# Reading mutations in a minibinder against ribonuclease VapC

The target is the bacterial ribonuclease VapC.

Target sequence: MYLLDTNVVSELRKPKPHGGVLAWFQGLEDTQLHLSAVTLGEIQAGIEITREQNAAKAEEIEVWLERVAAAYNVLPMDAAAFRTWARFMHRRSDTLYEDAMIAATAKVHGLTVVTRNVADFKAFGVPLLNPFKT

Starting binder: RRLSASEGLVLLNALDLGLPDSDAAYILLGGFSEEEVLRAFLEVYRRFQPGLSEAEVARRAREAARRYLAERARRQ

Predicted structure:
Amino acid sequence: MYLLDTNVVSELRKPKPHGGVLAWFQGLEDTQLHLSAVTLGEIQAGIEITREQNAAKAEEIEVWLERVAAAYNVLPMDAAAFRTWARFMHRRSDTLYEDAMIAATAKVHGLTVVTRNVADFKAFGVPLLNPFKT
Amino acid sequence: RRLSASEGLVLLNALDLGLPDSDAAYILLGGFSEEEVLRAFLEVYRRFQPGLSEAEVARRAREAARRYLAERARRQ
């Protein structure tokens, strides 16, 4: 059971997605794949910045986001997740807020975080998988 | 053979870029019979582009399958 980080989901939109990522997805059922609502918010924030410069491109990315949100199990942050997030954030930089929220969601739901940047999550002690290294 | 949502999204992105014969398509549809390839592209258009008529879905899926199978044969 997996929680996909933004960089893994965004790889699927590239003209030439990484072969290891594609191979990893081929062995999985849809019920095994989850997204955090935090990830959707992060992508939407980027869409709004893009919209200021290129409305057509922002719309293209937004359509993709809607398809992604419909394709995977989207998990909200509940009270257990926020309490876990607060434990993870103790004495840590605010730059880790979103990653800690994703890690907390994974902890609460017993999920493995799937990410290109395992170092970003290492401190939180949740299971990690990097499909880019295979 | 049925496509997962992730596989469907990858193929849909390839089709949006005009690349049904891409490396991604080659990897994902390896081992599919010619009939299964056509069904995969039909499923992608039906599932992810609901505004298309069935005639347009069939037309696009057949062209995508033709391009993919030609490229697969070239690589084998």

Every structure and binding effect here comes from computed models of the complex, and none has been measured.

## 1. S6Y

What's the likely effect of S6Y? Likely a loss in binding. A large aromatic ring replaces a small serine in the binder's first helix, but neither version settles convincingly on the target, so contacts cannot explain the drop. The starting design remains our reference, the best so far.

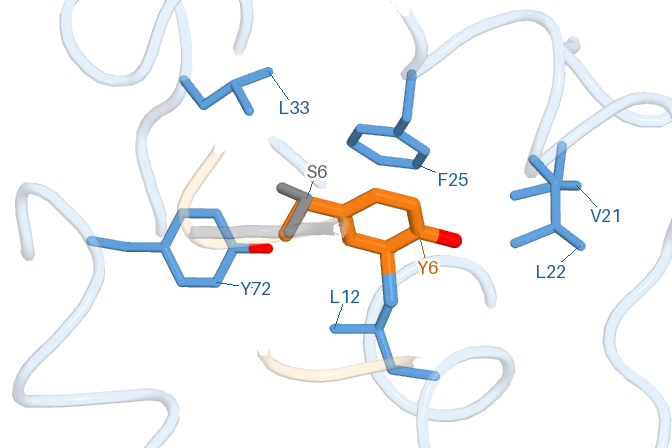
S6Y near target Phe25 and Tyr72, with the old side chain gray, the new one orange and target residues blue. The close-ups each come from a single predicted structure, whose polar contacts are dashed; the discussion ignores those that don't recur across predictions.

## 2. I27H

What should we expect from I27H? Essentially no effect on predicted binding. With either isoleucine or histidine at this second-helix position, the binder's placement stays uncertain. We keep isoleucine.

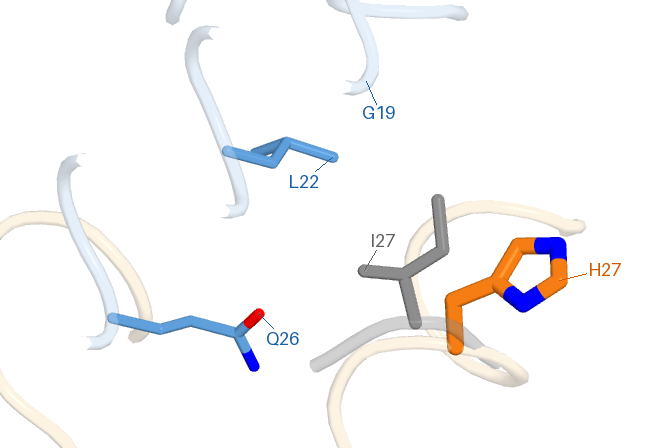
I27H beside target Gly19, Leu22 and Gln26.

## 3. S4N

In what direction, if any, would S4N move binding? Sharply upward, the prediction says. The binder now has a well-defined placement. Its Asn4, in the loop before the first helix, hydrogen-bonds to the backbone of target Phe25 and Leu28 and rests against target Leu28 and Leu33. The amide probably reaches backbone groups that serine cannot bridge. This candidate becomes the reference.

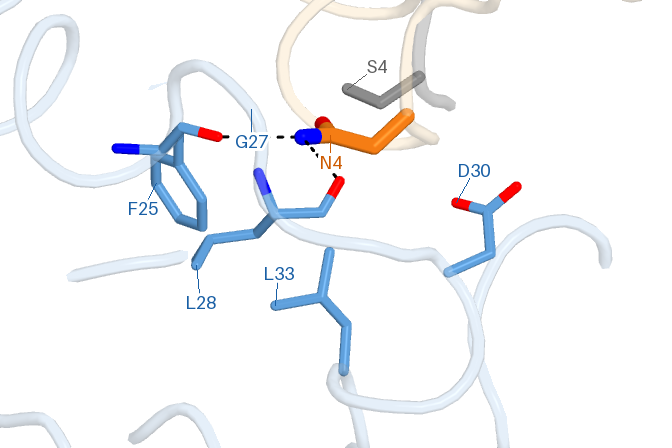
S4N among target Phe25, Leu28 and Leu33.

## 4. A24Y

Would you call A24Y beneficial, detrimental or neutral? Strongly detrimental, by prediction. Ala24, in the binder's second helix, only grazes target Pro17 and Leu22. Tyrosine presses against both, reaches target Lys16 and hydrogen-bonds to the Pro17 backbone. Yet binder Asn4 loses its packing against target Leu28, and binder Ile27 leaves target Leu22, suggesting that the ring unsettles the wider fit.

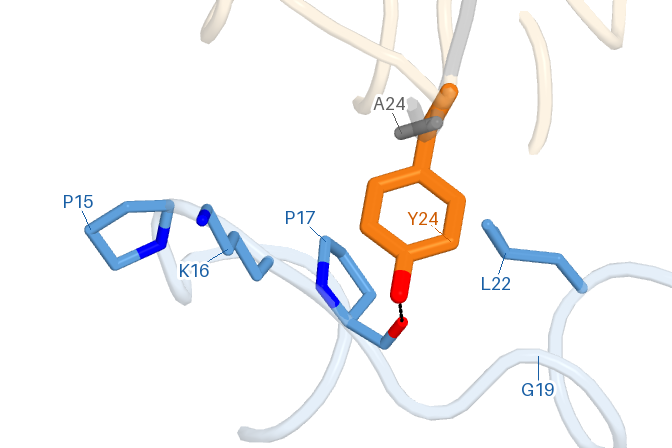
A24Y with target Lys16, Pro17 and Leu22.

## 5. A24F

What is A24F likely to do? Likely a large loss in binding. Phenylalanine lies against target Leu22, while binder Asn4 loses target Leu33 and binder Ile27 loses target Leu22 and Gln26. New contacts elsewhere do not compensate. Since both rings fare badly, bulk seems a likelier cause than tyrosine's hydroxyl.

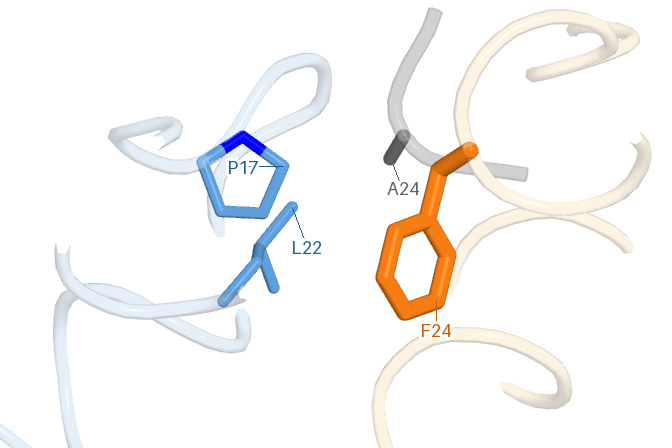
A24F beside target Pro17 and Leu22.

## 6. A5L/L9I/A24L

Briefly, what is the expected effect of A5L/L9I/A24L? It is expected to diminish binding greatly. In the reference's first helix, Ala5 sits against target Ala71 and Tyr72, its backbone bonded to target Asp30, while Leu9 covers target Val68 and Tyr72. The candidate has no reliable placement. All three mutations stay hydrophobic, which points to size or shape, though we cannot blame any one.

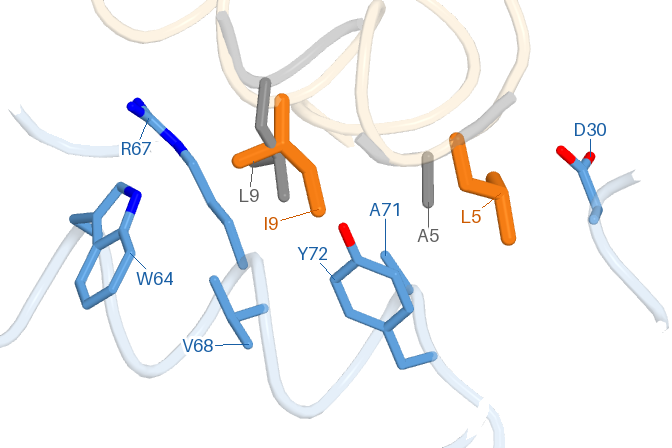
L9I and A5L near target Asp30, Val68, Ala71 and Tyr72.

## 7. N4R/A5E/L28Y

Which way, if any, would N4R/A5E/L28Y move binding? Far downward in the model, which can no longer place the binder with confidence. Long, charged side chains replace binder Asn4 and Ala5, and a ring replaces binder Leu28, which lay against target Leu22 and Gln26. Glutamate near target Asp30 might be repelled, but the three effects cannot be separated.

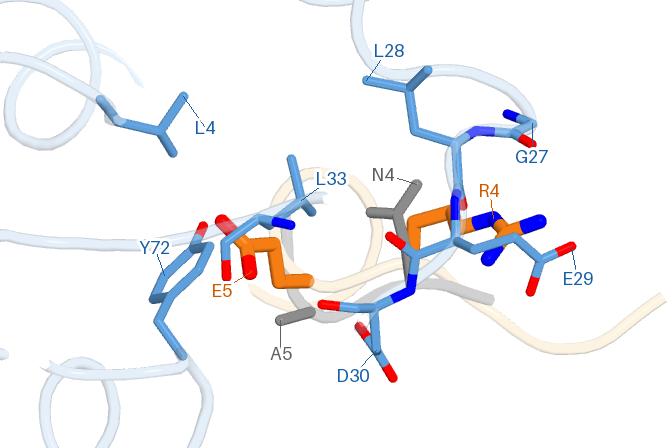
A5E and N4R laid onto the earlier design's pose, near target Leu28, Asp30 and Leu33.

## 8. A5K

Choose one label for A5K: beneficial, detrimental or neutral? Detrimental, with a large predicted loss. This mutation alone leaves the binder without a dependable position. The space beside target Ala71 and Tyr72 apparently suits a methyl group much better than a long, charged chain.

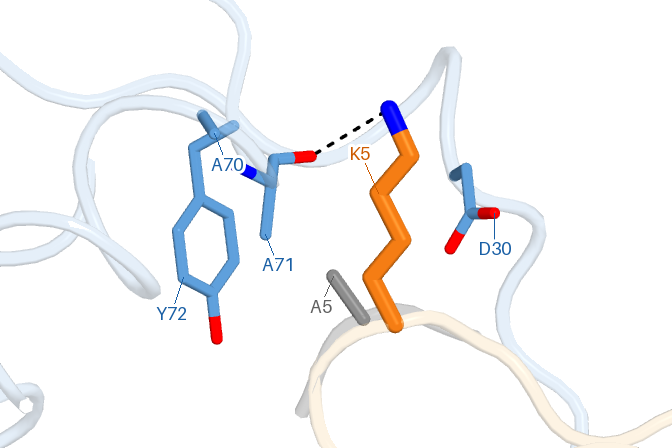
A5K beside target Asp30, Ala71 and Tyr72.

## 9. S6F/L28N

What's the likely result of S6F/L28N? Likely a heavy loss in binding. Binder Ser6 touches target Phe25 and hydrogen-bonds to target Tyr72. Phenylalanine packs against both and target Leu12, bonding to Tyr72 through its backbone. Binder Asn28 trades leucine's packing for a hydrogen bond to target Gln26. Meanwhile binder Asn4 loses its packing, a disturbance either mutation could cause.

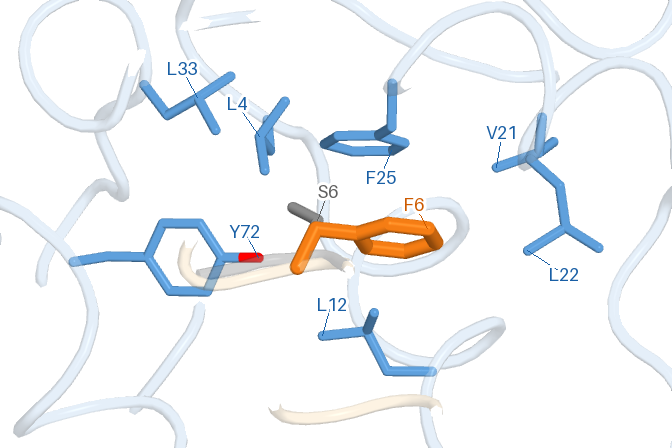
S6F among target Leu12, Phe25 and Tyr72.

## 10. D16E/I27Q

Can you give a short forecast for D16E/I27Q? It is expected to enhance binding. Binder Asp16 had no lasting partner, whereas the longer Glu16 forms a salt bridge with target Arg67. Binder Gln27 keeps isoleucine's contacts with target Leu22 and Gln26, and adds hydrogen bonds to Gln26 and the target's Gly19 backbone. Either mutation may contribute, and both enter the reference.

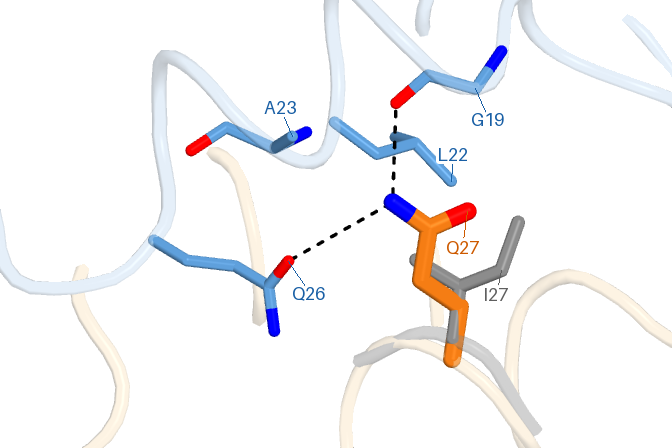
I27Q with target Gly19, Leu22 and Gln26.

## 11. L12M/E16D/L19M

Where, if anywhere, would L12M/E16D/L19M move binding? Upward, by prediction. Binder Met12 leans on target Arg67 as leucine did, Asp16 now manages the salt bridge despite its shorter reach, and Met19, in a binder loop, finds no regular partner. Arg67 also gains packing from binder Leu9 and a backbone hydrogen bond from binder Phe48. A closer fit around this arginine may explain the gain, and all three mutations carry forward.

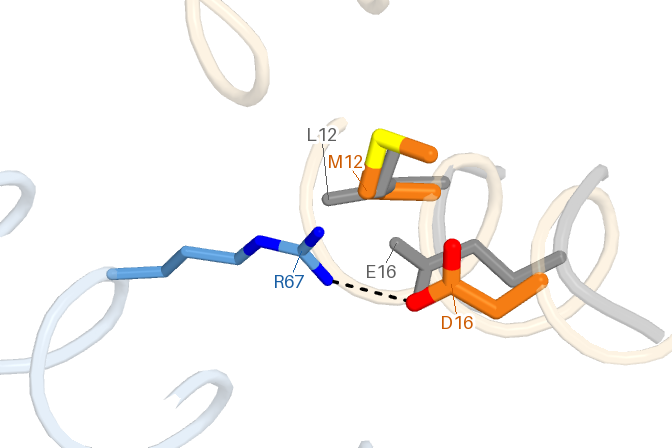
L12M and E16D around target Arg67.

## 12. L28I

Is L28I beneficial, detrimental or neutral? Neutral, in the prediction. Binder Leu28 touches target Gln26, and isoleucine lets that contact lapse, so it probably contributes little. The reference keeps leucine.

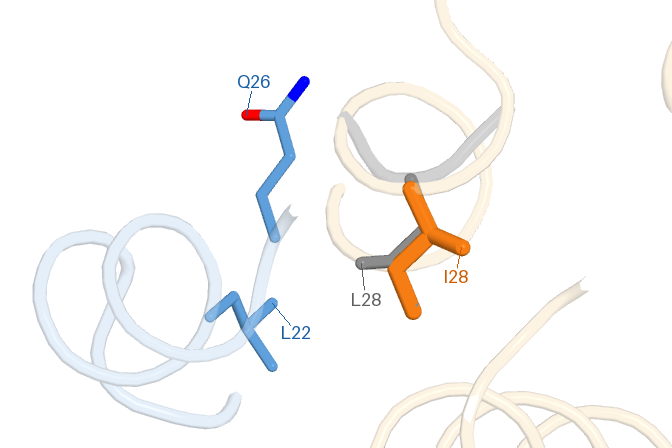
L28I near target Leu22 and Gln26.

## 13. A5N/L9F

What's the likely effect of A5N/L9F? Likely a steep loss in binding. Binder Asn5 adds a hydrogen bond to target Asp30, and binder Phe9 reaches target Leu12 and Trp64. However, both let go of target Tyr72, and binder Arg47 loses its salt bridge to Asp30. The contacts surrendered appear to matter more than those gained.

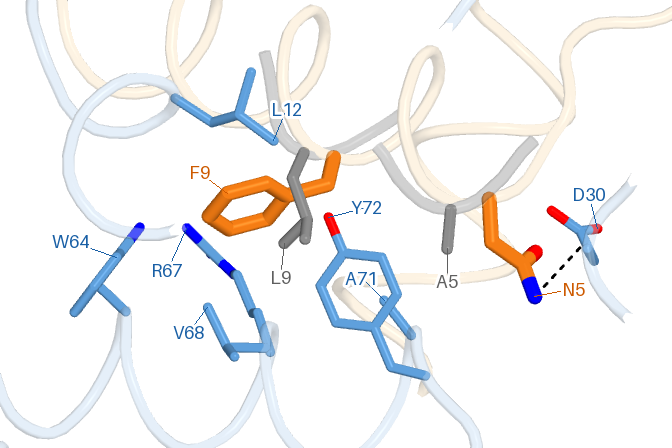
L9F and A5N among target Asp30, Trp64 and Tyr72.

## 14. N4S/V10I/Q27V

In short, what do you expect of N4S/V10I/Q27V? It is expected to diminish binding severely. Binder Ile10 meets target Leu12 and Leu22 just as valine did. But binder Ser4 and Val27 lack the amides that held the target backbone at Phe25, Leu28 and Gly19, and binder Ala5 slips off target Ala71 and Tyr72. Candidate 3 makes losing Asn4 a plausible cause, though the other mutations may share it.

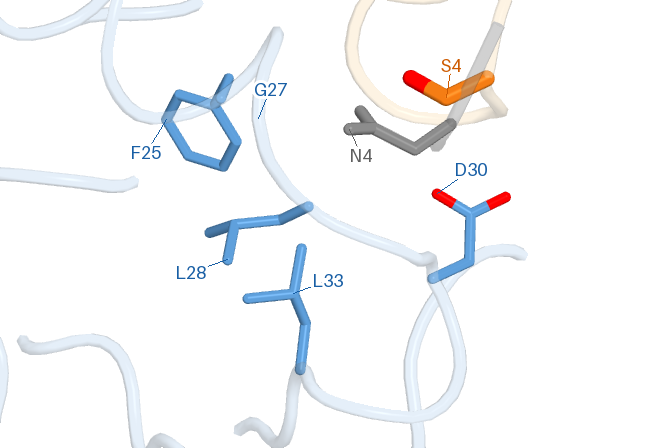
N4S beside target Phe25, Leu28 and Asp30.

## 15. L9F/R47L/F48K

In what direction, if any, would L9F/R47L/F48K shift binding? Far downward, as modelled. In the binder's third helix, Leu47 cannot pair with target Asp30, and Lys48 gives up aromatic packing against target Arg67 and Ala71 while bringing a like charge near that arginine. The salt bridge from binder Asp16 also disappears. Binder Phe9 again misses target Tyr72, although L9F is not isolated here either.

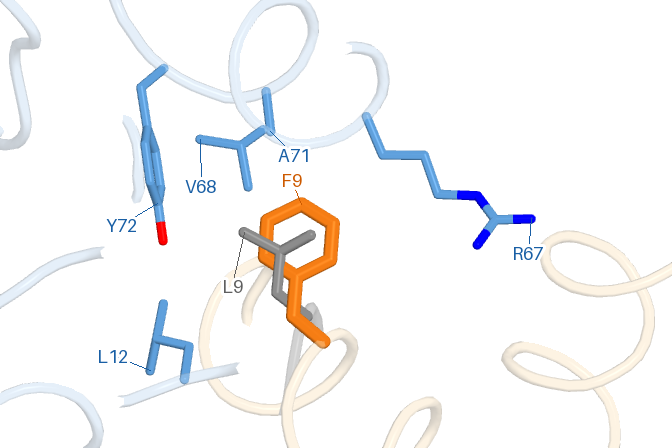
L9F with target Arg67, Val68, Ala71 and Tyr72.

## 16. L17N

Which label fits L17N: beneficial, detrimental or neutral? Predicted binding is about the same, so neutral. Leu17, in the binder's first helix, rests on target Pro15, while asparagine makes no persistent contact. That packing seems dispensable, and the reference stands.

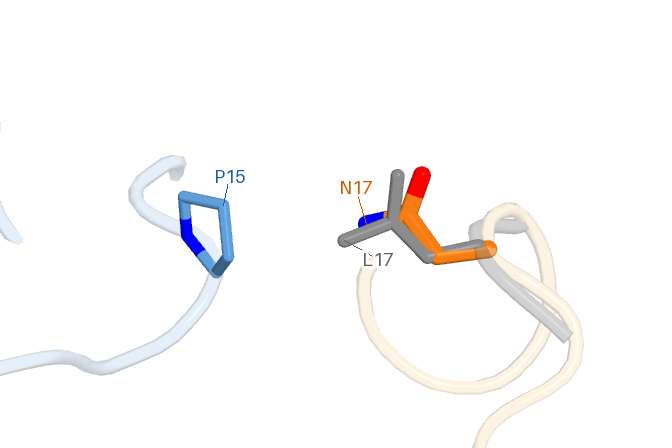
L17N near target Pro15.

## 17. L17I/A24I

What is L17I/A24I likely to bring? Likely a loss in binding. Binder Ile17 leaves target Pro15, while binder Ile24 presses against target Lys16, Pro17 and Leu22. Binder Asn13 also loses its hydrogen bond to the target's Lys14 backbone. Since losing Pro15 was tolerated before, extra bulk at position 24 is the stronger suspect.

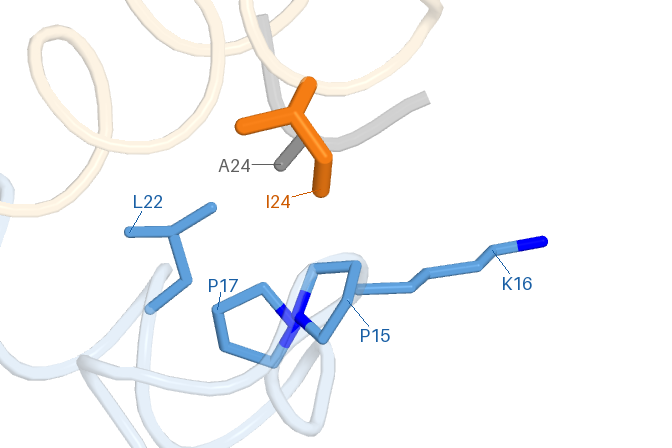
A24I beside target Lys16, Pro17 and Leu22.

## 18. A5V/N13V/Q27A

Briefly, how should A5V/N13V/Q27A affect binding? It is expected to diminish it greatly. Valine enlarges binder position 5, and the other mutations remove amides that bond to the target backbone, from Asn13 to target Arg13 and Lys14 and from Gln27 to target Gly19. The binder shifts, none of the new residues holds a stable contact, and its Leu9 leaves target Arg67, Val68 and Tyr72. We cannot apportion the blame.

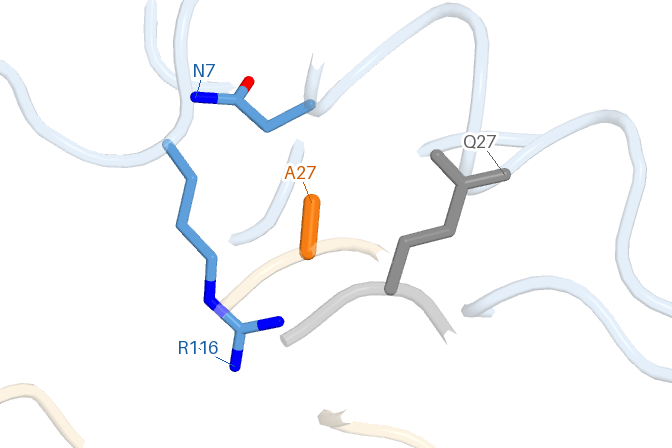
Q27A with the old binder laid onto the new pose, showing target Asn7 and Arg116.

## The best design and what VapC asks of a binder

Candidate 11 ranks best overall, with a confidently modelled interface and far better predicted binding than the start. Its net mutations are S4N/L12M/L19M/I27Q.

Final binder: RRLNASEGLVLMNALDLGMPDSDAAYQLLGGFSEEEVLRAFLEVYRRFQPGLSEAEVARRAREAARRYLAERARRQ

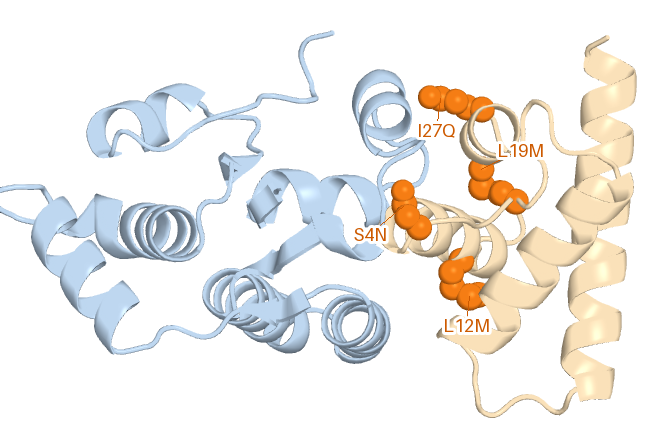
The whole final complex, with the target pale blue, the binder pale orange and side chains that differ from the start as orange spheres.

The predictions favor amides that reach the target's backbone: most clearly binder Asn4, with Asn13 and Gln27 supported only by combined mutations. Along the binder's first helix, they favor small Ala5 and Ser6 beside target Tyr72, with aliphatic Leu9 against target Val68 and Tyr72, and Val10 against target Leu12 and Leu22.

They also favor complementary charges, with binder Arg47 facing target Asp30 and an acid at binder position 16 facing target Arg67, whose long side chain is flanked by binder Met12 and Phe48.

Binder positions 17 and 28 each tolerate the single mutation tried. The predictions argue against enlarging binder Ala5 or Ala24, removing the amides, or breaking the salt bridges. A bigger side chain can add contacts of its own and still lower predicted binding, apparently by unseating the rest of the interface.